A phenylalanine, set in a loop between a glycine and a serine, is the only aromatic residue in this site on a bacterial ASCH domain-containing protein. Around it lie small and aliphatic side chains, interspersed with polar and charged ones. All structures and outcomes described here are computed, and none has been measured.

The target sequence is: MVAYNFKKQFVPLIEAGLKRQTIRAPRKRHTKPGEAIQLYTGMRTRACRKLVNPDPICISVEPLLMNDELGIKLDDRWLSQNALETLAVADGFSDWESCSRFFETVHGLPFQGVLIKWEPQEDNQ

The starting 73-residue minibinder is: MSASEEEFEEIYQAYLKLMDGDASDEELRELLIQMAKAVGLNDVYNLKGYSREQLEAAIAFLREALENRRKKQ

Predicted complex (target, then binder):
Amino acid sequence: MVAYNFKKQFVPLIEAGLKRQTIRAPRKRHTKPGEAIQLYTGMRTRACRKLVNPDPICISVEPLLMNDELGIKLDDRWLSQNALETLAVADGFSDWESCSRFFETVHGLPFQGVLIKWEPQEDNQ
Amino acid sequence: MSASEEEFEEIYQAYLKLMDGDASDEELRELLIQMAKAVGLNDVYNLKGYSREQLEAAIAFLREALENRRKKQ
């Protein structure tokens, strides 16, 4: 089971169910479709708490390339401008420009990573 | 399908009316869904479990996203 930490700015959106995805840099192990994932804020601090209960299920993990001129490539295709703006909002940014600036600051562009999506679980089932 | 200019204006007028008056939680949920669809988020759910504070925070985020999307059209 894999855990992911989120900055404070994304917490209300994740709790609200508006943000159901994250873009992450490569690492030894990411989640896989069908696995439960743990979503936290404040990991390694006293303020650590889980954002979604029950644990949501990963539904996809896609290779992603981000370029400040061309936008985002998922698998083997570049997104249209409209799809790019929609993905940025789904990731918790008000537009693509805000999204690209965040990733440029944190990781640098061009950026290669993965897009991870999840679906909440119902308590009764 | 992205929102037309008429749809953006309609949504902004609904937002202004709700923020000026005593909007019910259900009215806020309806507005949130409308705003989300206008920015391409068609699968918004779990809203009945939202507090009013959560609804308002989500609406504020979507308002900014709508304004930015409108500028690009």

The binder meets the target mainly through its third helix and the preceding loop. Each variant is compared with its parent, the best design so far. Mutated residues belong to the binder, and their contact partners to the target.

Y50I replaces a loop tyrosine that packs against Glu15 and Ala16 and hydrogen-bonds to the Gly17 backbone. The variant comes out ahead in the prediction and becomes the parent. Ile50 touches only Ala16, so a compact hydrophobic group may suit this spot, though the contacts alone do not explain the gain.

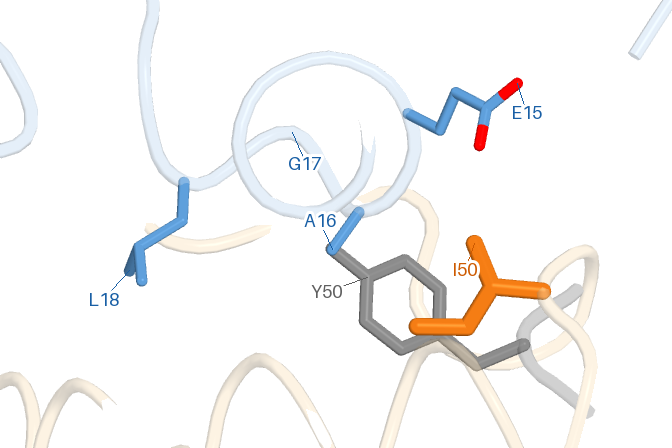
Y50I beside target Glu15, Ala16, Gly17 and Leu18, with the old side chain gray, the new one orange and target residues blue. Each close-up shows one of several predicted models, with close polar atoms joined by dashes; only those that persist from model to model count as bonds in the text.

G40R/Q54M/L62Q alters a glycine grazing Thr86, a glutamine hydrogen-bonded to Glu15 and a leucine resting on Leu18. It is a poorer predicted binder. Arg40 adds little, Met54 shifts to Val11 and Pro12, and Gln62 puts a polar amide against Leu18, a plausible but unisolated cost.

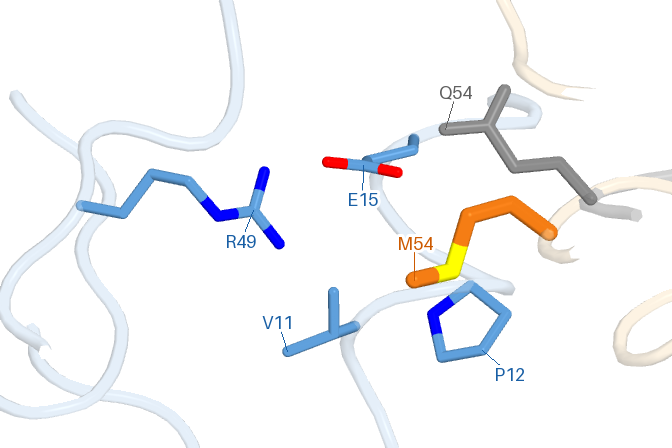
Q54M with target Val11, Pro12, Glu15 and Arg49.

R69H exchanges a third-helix arginine that lies along Glu85 and hydrogen-bonds to its backbone and to Thr86. The prediction puts it behind. His69 scarcely reaches Glu85, suggesting that this acidic neighborhood prefers a long, positively charged side chain.

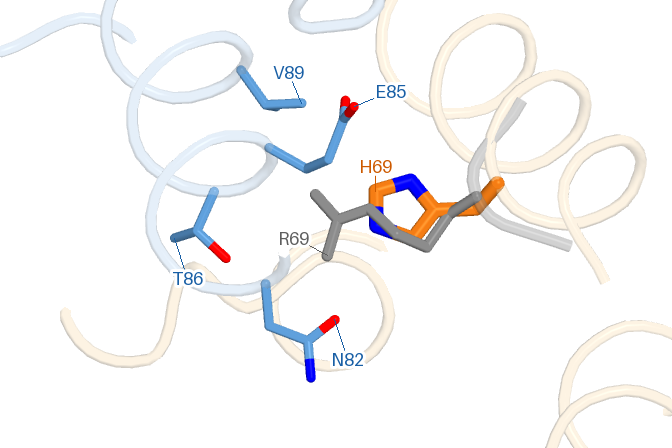
R69H with target Asn82, Glu85, Thr86 and Val89.

In I50W/F61S/N68E, the old residues are the isoleucine on Ala16, a phenylalanine nestled among Leu13, Leu18, Val89, Gly92 and Phe93, and an asparagine hydrogen-bonded to Ser94 and Asp95. This variant falls far behind in the prediction. Trp50 covers Glu15 and Ala16, but Ser61 retains only Leu13, and Glu68 brings negative charge beside Asp95. Both the vacated hydrophobic patch and the repulsion could contribute.

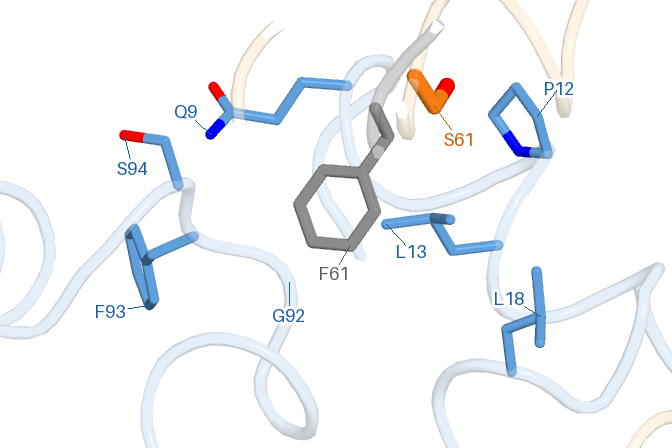
F61S with target Gln9, Pro12, Leu13, Leu18, Gly92, Phe93 and Ser94.

A36R/R69K changes an alanine brushing Leu18 and the arginine bonded to Glu85 and Thr86. The predicted result is level, and the parent stays. Arg36 leans on Leu18 near the like-charged Arg20, while Lys69 finds no stable partner. Retaining positive charge at 69 may suffice, or new backbone hydrogen bonds from the binder's loop may compensate.

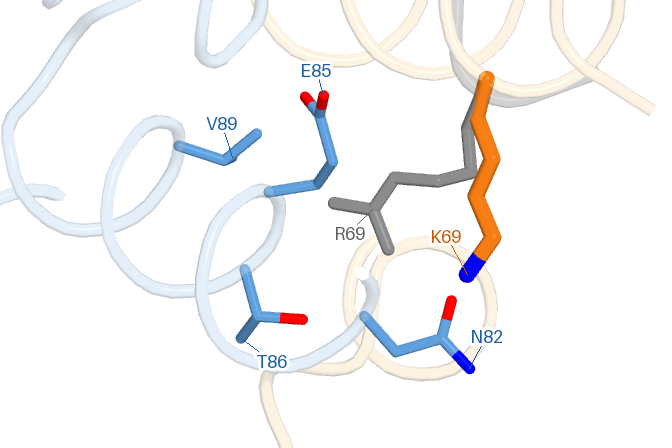
R69K with target Asn82, Glu85, Thr86 and Val89.

R69N/K72V replaces that same arginine and a lysine that lies against Glu85 and forms a salt bridge with Asp95. It is a much poorer predicted binder. Asn69 makes no lasting contact, and Val72 keeps only the packing on Glu85. Removing two positive charges from an acidic surface is the likely problem.

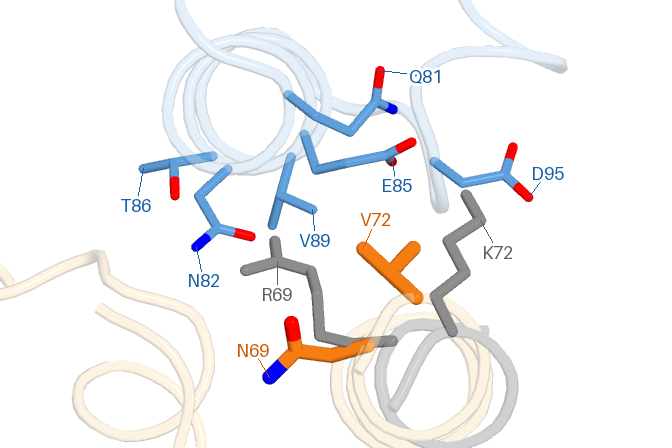
R69N/K72V with target Gln81, Asn82, Glu85, Thr86, Val89 and Asp95.

G40S/L41H/K72H involves the glycine near Thr86, a loop leucine contacting Leu18, Val89 and Ala90, and the lysine paired with Asp95. The prediction leaves it far behind. The binder cannot be placed with confidence, so its new contacts are unknown and no single mutation can be blamed.

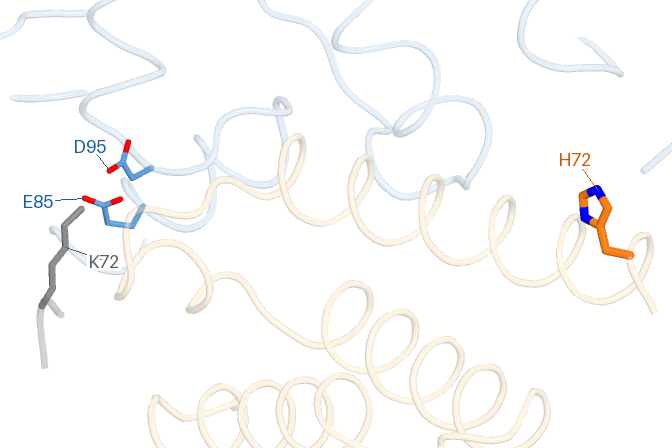
K72H, with the variant laid onto the parent's pose, beside target Glu85 and Asp95.

A58V/E64L/R69H changes an alanine just within reach of Leu13, Ala16 and Leu18, a glutamate hydrogen-bonded to Ser94, and the arginine along Glu85. It comes out behind in the prediction. Val58 gains packing against Pro12 and Leu13, but Leu64 cannot hydrogen-bond to Ser94, and His69, already unfavorable alone, lacks a steady partner.

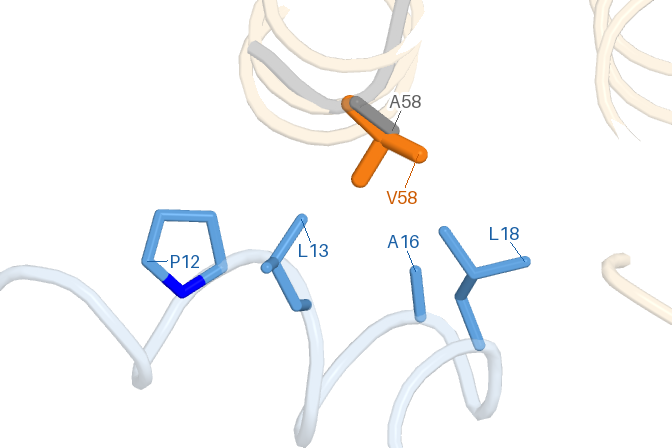
A58V with target Pro12, Leu13, Ala16 and Leu18.

Y45P/A58V replaces a loop tyrosine lying on Arg20 and Pro120, along with the same lightly engaged alanine. This is a better predicted binder, and both mutations are carried forward. Pro45 settles against Gly17 and Val58 against Leu13. Proline may stiffen the loop while valine fills hydrophobic space, but their contributions are not separated.

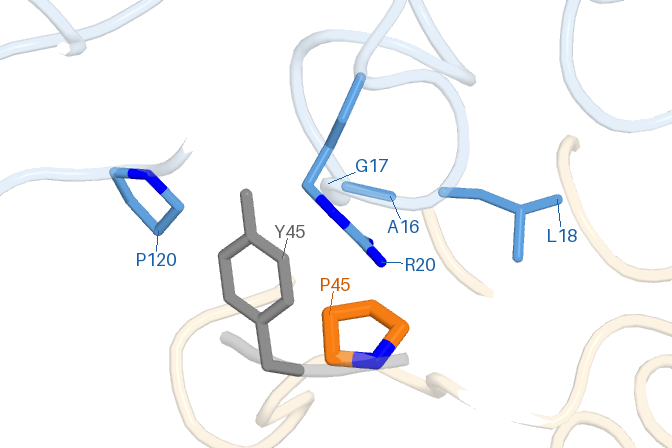
Y45P with target Ala16, Gly17, Leu18, Arg20 and Pro120.

D43N/P45D/A57T alters an aspartate holding Arg20 by a salt bridge and a backbone hydrogen bond, the proline on Gly17, and an alanine skimming Pro12. The prediction is essentially unchanged, so the parent remains. Asn43 and Asp45 have no stable contacts, while Thr57 meets Pro12. The loop contacts may be dispensable, or offset by the added packing.

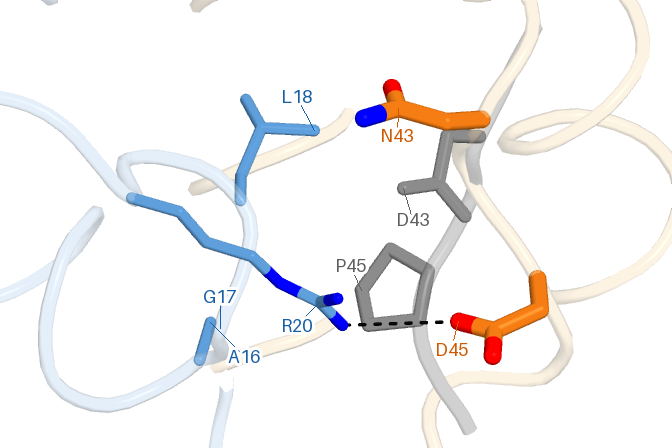
D43N/P45D with target Ala16, Gly17, Leu18 and Arg20.

Q54I/F61H exchanges the glutamine bonded to Glu15 and the phenylalanine in the hydrophobic patch. It ties with the parent in the prediction and is not kept. Ile54 spans Pro12, Glu15 and Ala16. His61 gives up Leu18 and Val89 but keeps Leu13, Gly92 and Phe93, adding a hydrogen bond to the Phe93 backbone. A ring may preserve what serine cannot, although Ile54 could mask a loss.

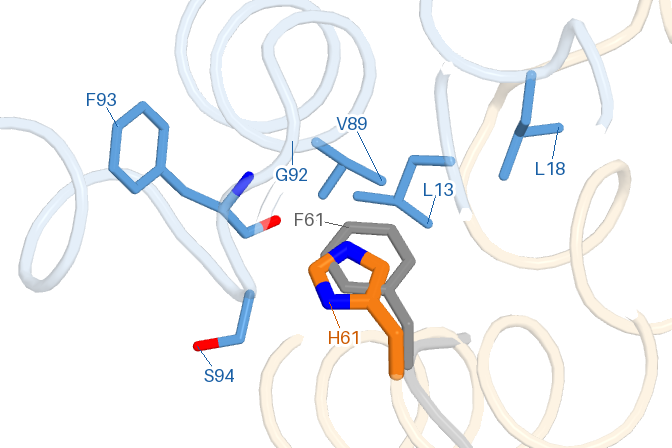
F61H with target Leu13, Leu18, Val89, Gly92, Phe93 and Ser94.

I50M/R69H changes the isoleucine on Ala16 and the arginine, which in this parent bonds to Asn82 as well as Glu85 and Thr86. A poorer predicted binder results. Met50 still touches Ala16, whereas His69 loses its hold, making the histidine the likelier cause.

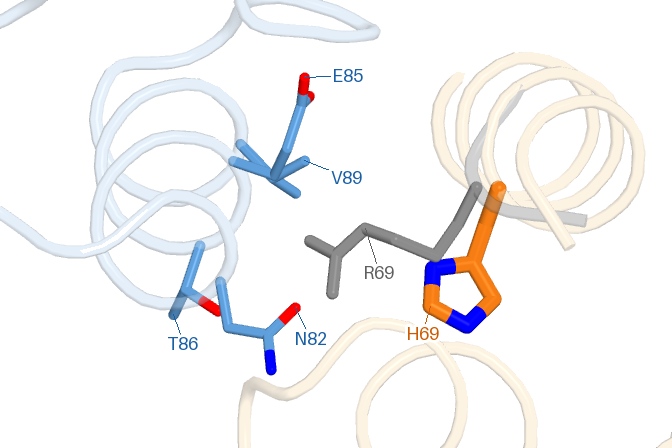
R69H with target Asn82, Glu85, Thr86 and Val89.

G40H/E64S replaces the glycine beside Thr86 and the glutamate bonded to Ser94. It ends up behind in the prediction. His40 hardly engages Thr86, and Ser64 appears too short to bond with Ser94. The loop may also need glycine's backbone freedom.

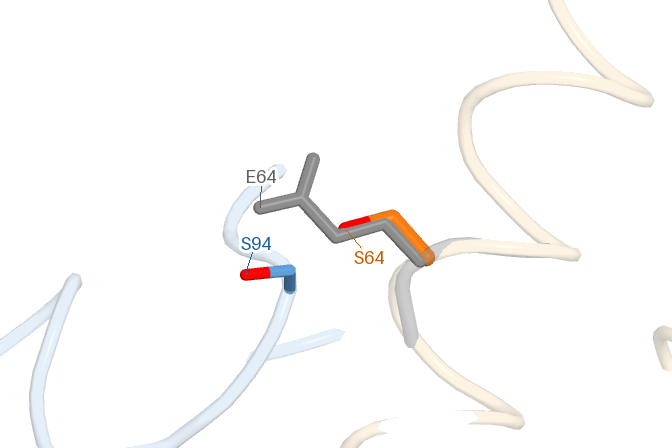
E64S with target Ser94.

L41Q substitutes the leucine that contacts Leu18, Val89 and Ala90. Predicted binding is about the same, and leucine is retained. Gln41 loses Leu18 but still packs against the other two and hydrogen-bonds to the Thr86 backbone, apparently an even trade.

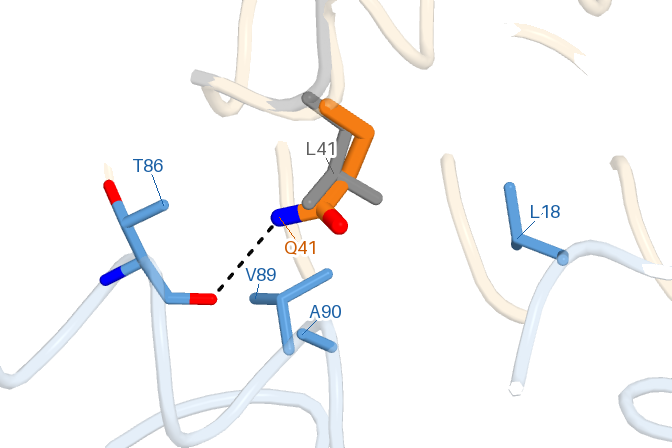
L41Q with target Leu18, Thr86, Val89 and Ala90.

D22E lengthens a loop aspartate that has no stable target contact. The prediction holds steady, and the parent stays. Glu22 likewise finds no partner, as expected for a conservative change away from the interface.

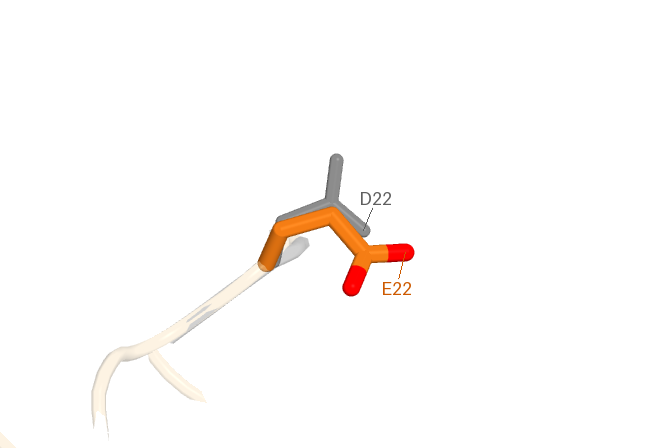
D22E, with no target residue close enough to be drawn.

M35Q/D43P/Q54V changes a second-helix methionine without steady contacts, the aspartate paired with Arg20, and the glutamine bonded to Glu15. It comes out ahead in the prediction and is adopted. Gln35 remains unengaged, Pro43 only grazes Arg20, and Val54 packs against Pro12 and Glu15. The binder's Asn42 now supplies a backbone hydrogen bond to Arg20. A reshaped loop and compact packing may both help, but neither is isolated.

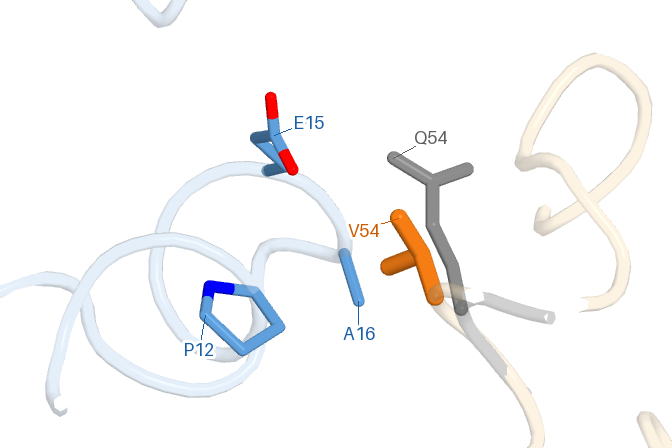
Q54V with target Pro12, Glu15 and Ala16.

The best design overall carries M35Q/D43P/Y45P/Y50I/Q54V/A58V and is a far better predicted binder than the start, with a confidently modelled interface.

Its sequence is: MSASEEEFEEIYQAYLKLMDGDASDEELRELLIQQAKAVGLNPVPNLKGISREVLEAVIAFLREALENRRKKQ

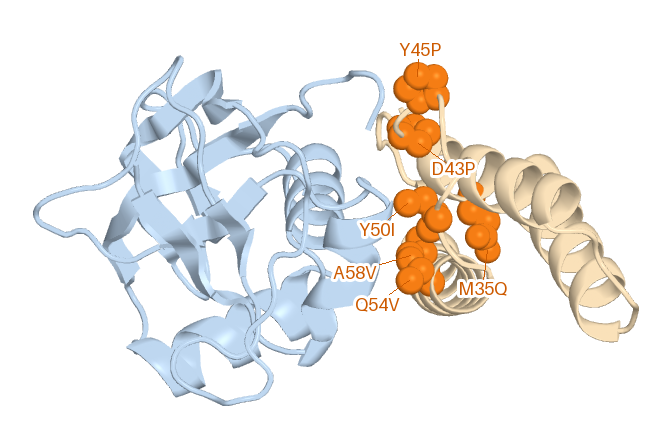
The final complex, with the target pale blue, the binder pale orange and side chains that differ from the start as orange spheres.

For this target, the predictions favor a hydrophobic center with polar support. Binder position 61 appears to need a ring against Leu13, Gly92 and Phe93, flanked by leucines at 41 and 62, although glutamine is tolerated at 41. Compact branched side chains at 50, 54 and 58 suit the surface from Pro12 to Leu18, with only Ile50 shown to help alone. The loop accommodates prolines at 43 and 45 and needs no salt bridge to Arg20. Along the polar edge, the preferred arrangement has binder Glu64 and Asn68 hydrogen-bonding to Ser94, and long cationic side chains at 69 and 72 facing Glu85 and Asp95.

The clearest thing to avoid is histidine at 69. On the weaker evidence of combined mutations, the predictions also disfavor replacing the binder's Gly40, Glu64 or Lys72, placing small or polar nonaromatic residues at 61 or 62, and setting negative charge beside the target's Asp95.